Minibinder variants against a Spirochaetota PTS EIIA domain

The target was a PTS EIIA type-2 domain-containing protein from unclassified Spirochaetota.

Target sequence: MKLAELLKPEYVKVGLEGKTKEDILQELADFLSISHPGIDKKDVFKAILEREKKGSTGVGNGLAIPHGRSPRIDGMHLIVVYDPEGKDFDAYDKKPSHLFFTAIASDDYSPHEQLEVLRIIAEIYEKTDLEKAIEKVKTPSAFYELLVAKEEEIS

Starting binder sequence: MKREEVYEIAERAIEKIAETGKVREELDEALREVKEAFKGEPKEKIKEAASSLKMNINVLRLAIPKEELYERLSGETMEEAFDEFKEELD

Modelled complex:
Amino acid sequence: MKLAELLKPEYVKVGLEGKTKEDILQELADFLSISHPGIDKKDVFKAILEREKKGSTGVGNGLAIPHGRSPRIDGMHLIVVYDPEGKDFDAYDKKPSHLFFTAIASDDYSPHEQLEVLRIIAEIYEKTDLEKAIEKVKTPSAFYELLVAKEEEIS
Amino acid sequence: MKREEVYEIAERAIEKIAETGKVREELDEALREVKEAFKGEPKEKIKEAASSLKMNINVLRLAIPKEELYERLSGETMEEAFDEFKEELD
Repeated sequence: MKLAELLKPEYVKVGLEGKTKEDILQELADFLSISHPGIDKKDVFKAILEREKKGSTGVGNGLAIPHGRSPRIDGMHLIVVYDPEGKDFDAYDKKPSHLFFTAIASDDYSPHEQLEVLRIIAEIYEKTDLEKAIEKVKTPSAFYELLVAKEEEIS
Repeated sequence: MKREEVYEIAERAIEKIAETGKVREELDEALREVKEAFKGEPKEKIKEAASSLKMNINVLRLAIPKEELYERLSGETMEEAFDEFKEELD
């Protein structure tokens, strides 16, 4: 599997307005619903909030991976949001989070495929200059192309 | 190059935790591997590598199929291992 198979230019965004963790999660759920017609934002928000309450998905080094599972969702759906200013997302290293990979999946989505998505995200973040290169991104189209290019570097 | 090594150490640690269930022991081993990989570097660079290891483990732990191991990685065991490692470098 490639991360690019889960992405389209419409699934990426630059900027977040939310200030609190809950506001940020709501904004991510809203964007996921807008970008994926047929997915109810209430289902997304409930799922990612419930998961976040079990432990922060602000994994550090500017990266957050809010995610959740819902019985009302089929398959797996992904958005990526970059906030240049950074957000207080209760990251494990106590630093701002800038890059949010947010996923929603069905309750029975393959654990193996979920693992593959996480391995790809970690690998891109550690093995490429994505963290630095994304600072120059100004538009969703450029953001999408950057993500695809960085995954190709590690393929 | 050394960033790539940290990722590989994290991946091995997660695999061993999933196989053995020995969370604290495998975290301590991964930290020893980081210290060895960065042998001779300033302590601040070793601390940065440990922070990167923690981030990679925090990402990869979502792949552990046994939820009870996942919860231990999300709790005090992780923070204790990394805090103690950084304190010992000071």

All structures and effects on binding described here came from computational prediction, not from measurement.

The first variant, E67Q, left the modelled interaction about as strong as before. In the binder's fourth helix, Glu67 had only grazed target Lys54, whereas glutamine lay against it and hydrogen-bonded to its backbone. Binder Asn56 lost its hydrogen bond to target Glu126, however, so gains and losses may have cancelled. The starting design remained the parent sequence, the best so far and the basis for the next variant.

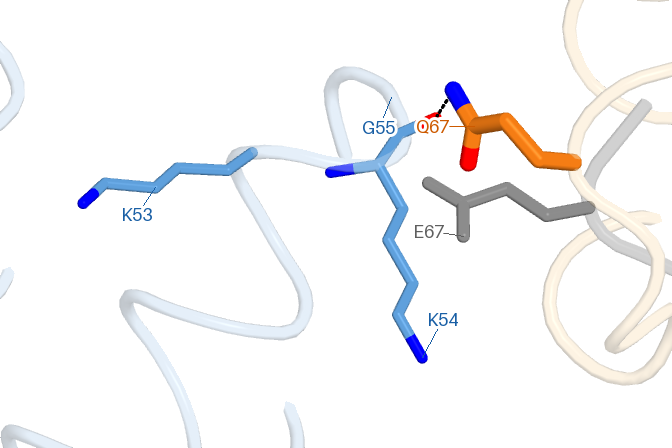
E67Q near target Lys53, Lys54 and Gly55, with the old binder laid onto the new pose and the old side chain gray, the new one orange and target residues blue. Dashes in these pictures mark polar contacts in a single prediction; the text goes by what most predictions agree on, which may be fewer bonds.

R61M made no appreciable difference to the modelled interface and was not kept. Binder Arg61, in the third helix, had rested against target Tyr92 and hydrogen-bonded to it, while methionine only brushed target Arg51. A new hydrogen bond from the backbone of binder Leu62 to target His67 may have compensated.

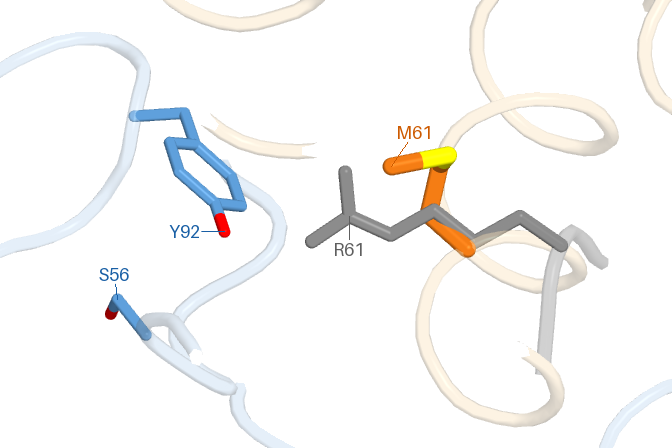
R61M with target Ser56 and Tyr92.

With R61I, predicted binding was again essentially unchanged. Isoleucine preserved the contact with target Tyr92 but could not supply arginine's hydrogen bond. Together with the methionine variant, this suggested that the bond was dispensable in the starting design, which stayed the parent sequence.

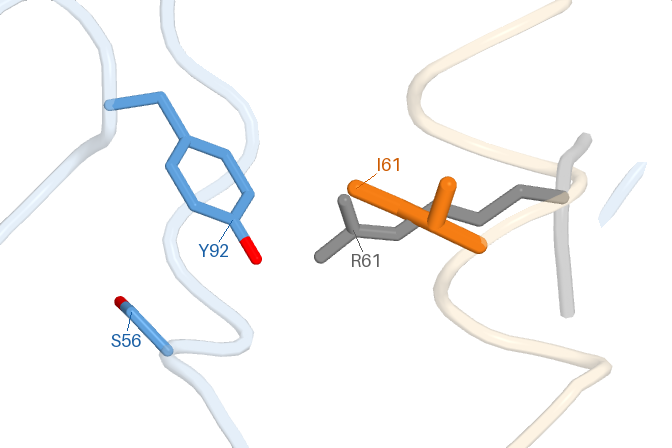
R61I beside target Ser56 and Tyr92.

M55W strengthened the modelled interaction. Binder Met55, in the third helix, had lain against target Val59, Gly60, Asn61 and Tyr125. Tryptophan kept all of these but Gly60, reached Leu63, Ala122 and Glu126 as well, and hydrogen-bonded to the backbone of Ala122. Its broad ring probably filled the space between the target's loop and helix more completely than the slender methionine. This variant became the parent sequence.

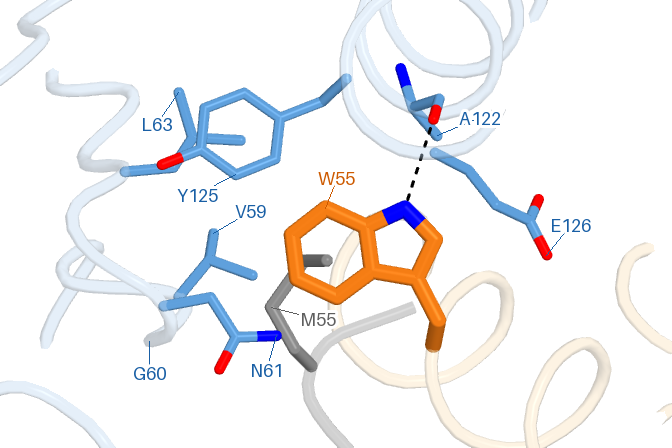
M55W among target Val59, Asn61, Leu63, Ala122, Tyr125 and Glu126.

The N58I variant was predicted to bind more tightly and was carried forward. Binder Asn58, also in the third helix, had touched target Val59 and hydrogen-bonded to its backbone. Isoleucine gave up the bond but kept the contact, plausibly a better match for a nonpolar valine. The binder's first helix also gained contacts: Arg3 formed a salt bridge with target Glu116, Glu4 formed one with target Arg119, and Tyr7 met target Leu115. These may have contributed to the improvement, which came even though binder Trp55 lost its hydrogen bond to target Ala122.

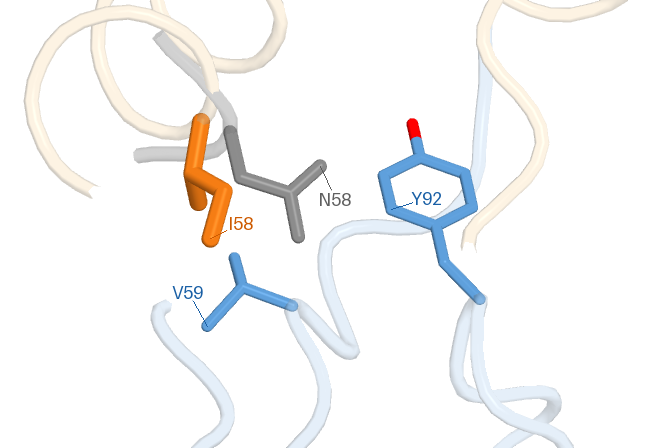
N58I with target Val59 and Tyr92.

W55D caused the modelled interface to deteriorate sharply and was discarded. The binder's tryptophan had covered target Asn61, Leu63, Ala122, Tyr125 and Glu126, but aspartate scarcely reached Asn61. The binder changed position, and its Arg3 lost the salt bridges to target Glu116 and Glu123. A short, negative side chain presumably left the largely nonpolar site unfilled and made a poor neighbour for target Glu126.

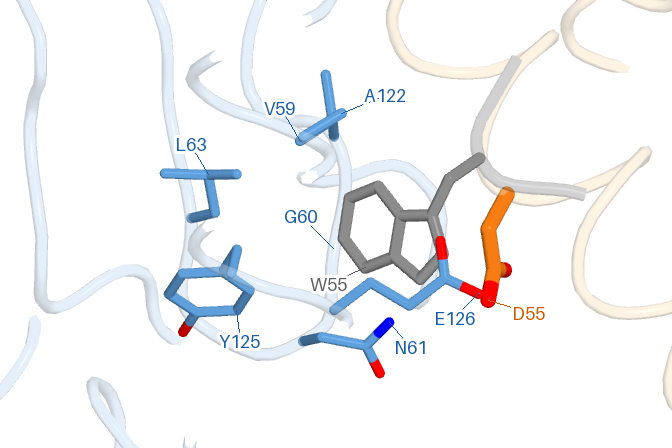
W55D among target Asn61, Leu63, Ala122, Tyr125 and Glu126.

For R3I, the modelled interaction was much weaker, so the parent sequence was retained. Arg3, near the start of the binder's first helix, had formed salt bridges with target Glu116 and Glu123, despite lying close to the similarly charged target Arg119. Isoleucine made no lasting contact. The salt bridge from binder Glu4 to target Arg119 and the hydrogen bond from binder Ser52 to target Glu126 also disappeared, suggesting that the arginine helped hold the binder along this target helix.

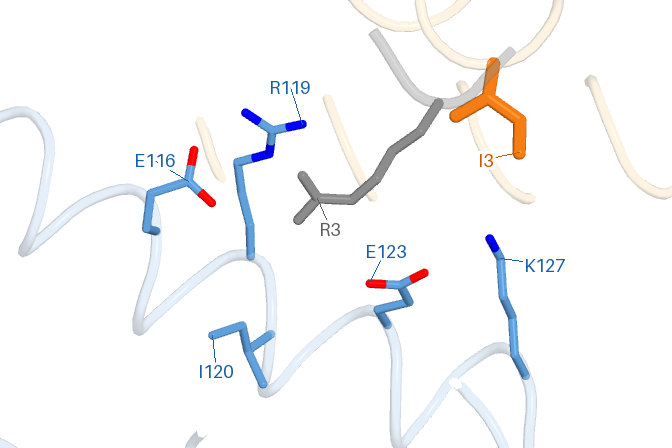
R3I opposite target Glu116, Arg119 and Glu123.

I58Y was predicted to bind more weakly and was dropped. Where the binder's isoleucine had rested on target Val59, tyrosine lay against target Tyr92 instead. The binder settled differently, and its Arg3 again lost the salt bridges to target Glu116 and Glu123. The aromatic ring may have been too bulky for the arrangement that isoleucine supported.

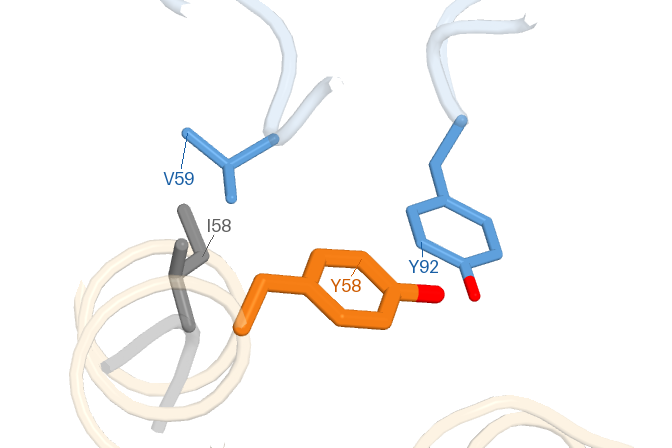
I58Y with target Val59 and Tyr92.

R3P greatly weakened the modelled interaction and was not adopted. Like isoleucine, proline made no stable contact with the target in place of the arginine's salt bridges. Binder Glu4 parted from target Arg119, and binder Tyr7 from target Leu115. Proline can disturb a helix, but the similar result with isoleucine pointed to loss of the long, positive side chain as the shared cause.

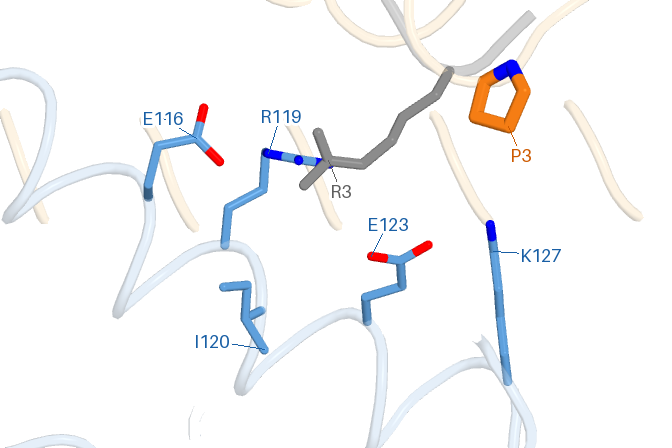
R3P opposite target Glu116, Arg119 and Glu123.

The modelled interface improved with Y7F, which gave the next parent sequence. In the binder's first helix, phenylalanine lay against target Leu115 and Arg119 just as tyrosine had, so the contacts did not explain the gain. One possibility is that a ring without a hydroxyl better suited the leucine and the hydrocarbon part of the arginine.

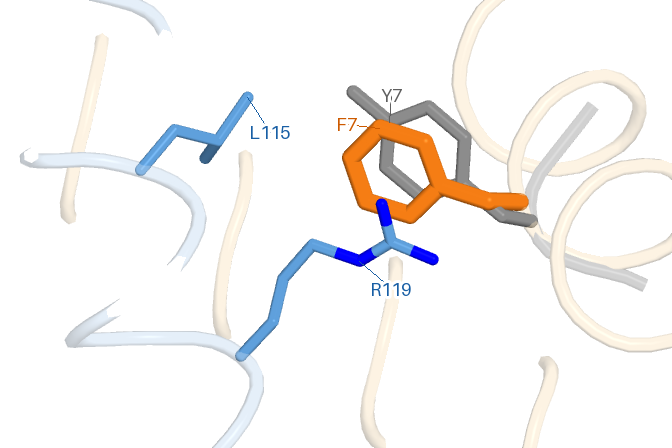
Y7F against target Leu115 and Arg119.

E26A had no clear effect on predicted binding and was not kept. Neither glutamate nor alanine at this position in the binder's second helix made a persistent contact with the target, consistent with a site outside the interface.

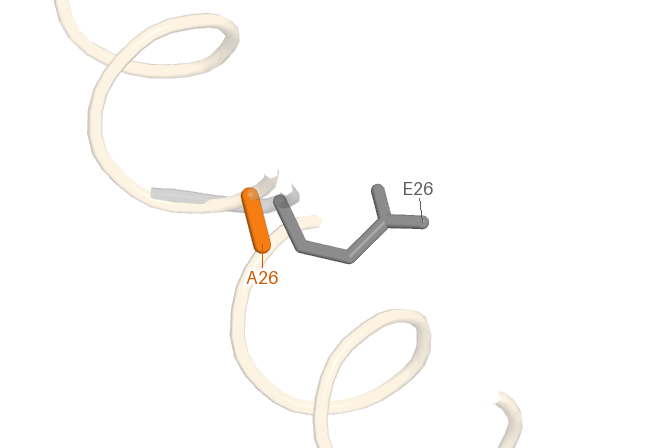
E26A, with no target residue near enough to be drawn.

L62I also left the modelled interaction at about the same strength, and the parent sequence stood. Binder Leu62, in the third helix, had contacted target Thr57, Val59, Ile65 and His67, with its backbone hydrogen-bonded to target Arg51 and His67. Isoleucine lost the Thr57 contact and the bond to His67 but kept the rest. The site apparently tolerated a differently branched nonpolar side chain of the same size.

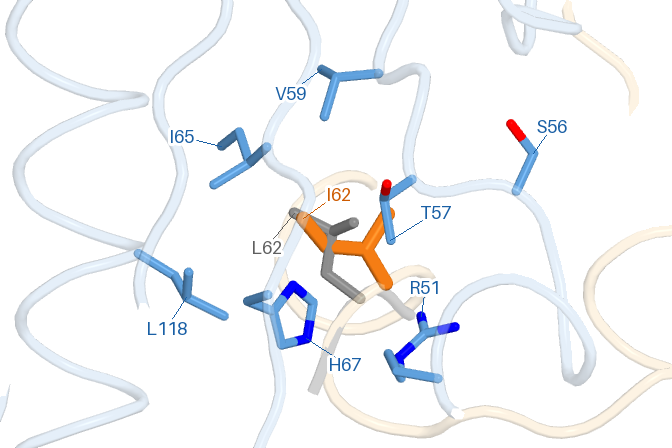
L62I among target Arg51, Thr57, Val59, Ile65 and His67.

The combined variant E15R/Y70H/T77V was predicted to bind more tightly, and all its mutations entered the parent sequence. In the binder's fourth helix, histidine kept Tyr70's contacts with target Gly55 and Tyr92 and added hydrogen bonds to target Arg51 and Tyr92, as suits a ring that can both donate and accept them. Binder Glu67 also came to rest on target Lys54. Binder positions 15 and 77, in the first and fifth helices, had no regular target contact before or after. The histidine offered the most visible explanation, but no variant separated its effect from the others.

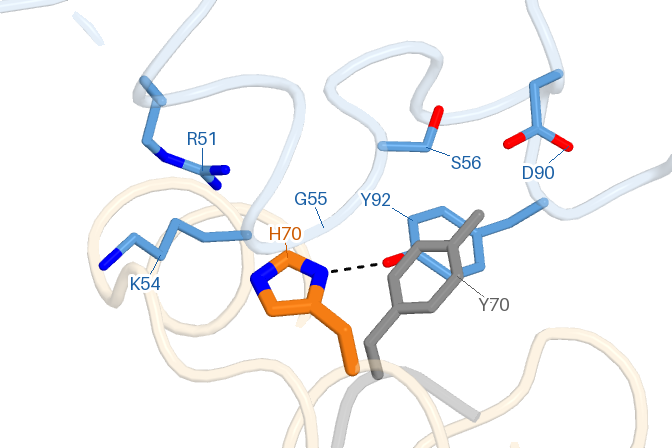
Y70H, from the combined variant, near target Arg51, Gly55 and Tyr92.

With V59E the modelled interface deteriorated severely, and the mutation was rejected. The binder's Val59, in the third helix, had nestled against target Leu118 and Arg119. No reliable placement was obtained for the variant, so its contacts could not be interpreted. Burying a charge against the leucine was probably costly, even with an arginine nearby.

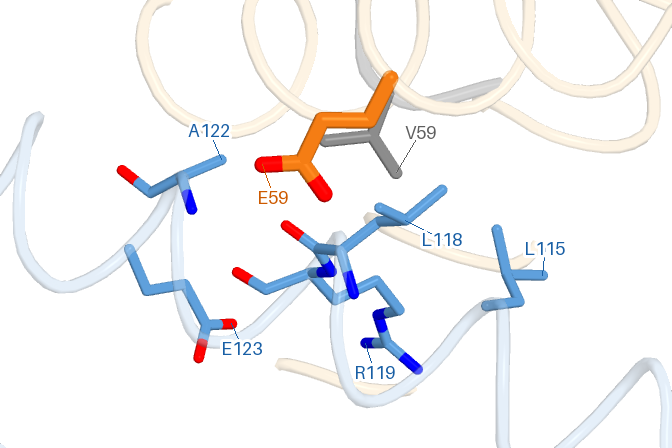
V59E laid onto the earlier design's pose, near target Leu115, Leu118, Arg119 and Ala122.

R3P/E4Q/P65Y gave a weaker modelled interaction and was set aside. In the binder's first helix, proline merely skimmed target Lys127 and glutamine had no lasting partner, so the salt bridges to target Glu116, Glu123 and Arg119 were gone. In the loop after the third helix, binder Pro65 had touched target Arg51 and Lys54, while tyrosine kept only Arg51. Binder Ser51 and Ser52 also lost hydrogen bonds to target Glu126. R3P had been damaging alone in an earlier parent sequence and probably contributed here, but the effects of E4Q and P65Y were not isolated.

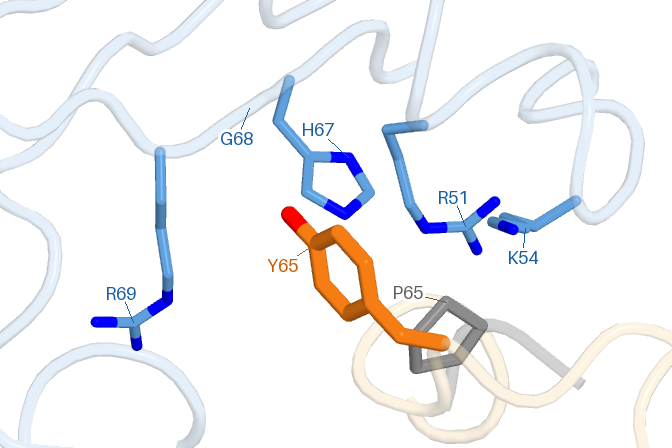
P65Y, from the combined variant, near target Arg51, Lys54 and His67.

The R61L variant was predicted to bind far more weakly and was not retained. Binder Arg61 had lain against target Tyr92, whereas leucine made only a glancing contact with target Arg51. Binder His70 no longer rested on Tyr92 either, and binder Leu62 lost target Leu118. Methionine and isoleucine had been tolerated here in the starting design, so arginine was not a general requirement. The position may have mattered more as the surrounding interface changed, or leucine may have fitted particularly poorly.

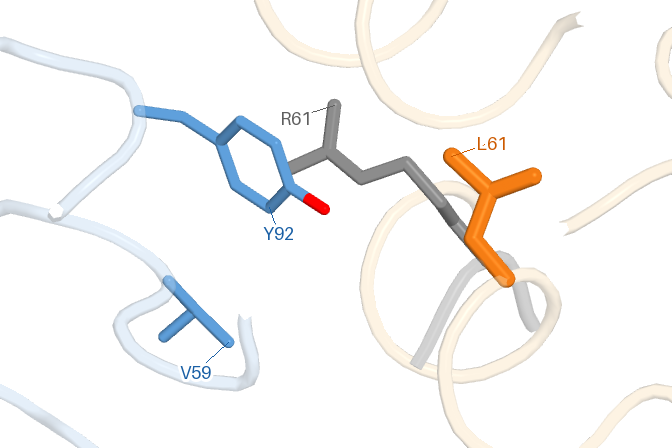
R61L with target Val59 and Tyr92.

L62E weakened the modelled interaction, leaving the parent sequence unchanged. The binder's glutamate formed a salt bridge with target Arg51 and a hydrogen bond with target His67, and still touched target Ile65, but it gave up leucine's contacts with target Thr57, Val59 and Leu118. The binder moved, and its Arg3 lost the salt bridges to target Glu116 and Glu123. Since isoleucine had been tolerated, the new polar contacts seemed a poor exchange for nonpolar packing.

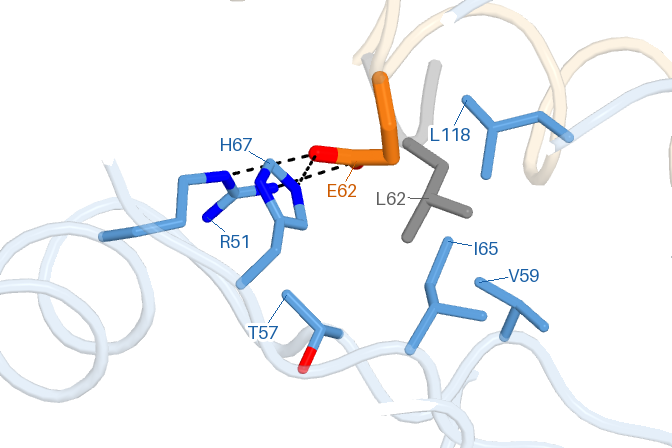
L62E among target Arg51, Thr57, Val59, Ile65, His67 and Leu118.

The best design overall carried Y7F/E15R/M55W/N58I/Y70H/T77V. It was predicted to bind much more tightly than the starting design, with a confidently modelled interface.

Final binder sequence: MKREEVFEIAERAIRKIAETGKVREELDEALREVKEAFKGEPKEKIKEAASSLKWNIIVLRLAIPKEELHERLSGEVMEEAFDEFKEELD

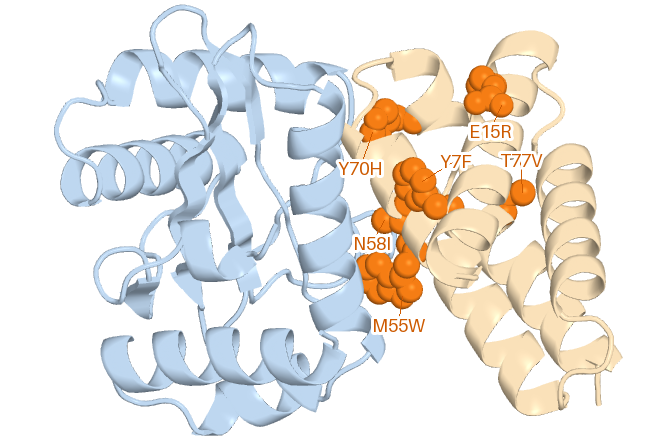
The final complex, with the target pale blue, the binder pale orange and side chains that differ from the start shown as orange spheres.

Overall, the predictions favored a nonpolar centre on the binder's third helix. Position 55 did best with a large aromatic tryptophan reaching target Leu63, Ala122 and Tyr125. Position 58 preferred isoleucine against target Val59 to either asparagine or the bulkier tyrosine. Valine suited position 59, beside target Leu118, and either leucine or isoleucine suited position 62, against target Val59, Ile65 and His67.

Around that centre, the models favored arginine at binder position 3, paired with target Glu116 and Glu123, and phenylalanine at position 7, against target Leu115 and Arg119. Arginine at position 61, beside target Tyr92, was the safest choice in the later interface. The best design also paired binder Glu4 with target Arg119, binder Ser51 and Ser52 with target Glu126, and binder His70 with target Arg51 and Tyr92, although none of these binder residues was tested alone. The changes to avoid, according to the predictions, were acidic side chains at binder positions 55, 59 and 62, tyrosine at 58, leucine at 61 and loss of the positive charge at 3.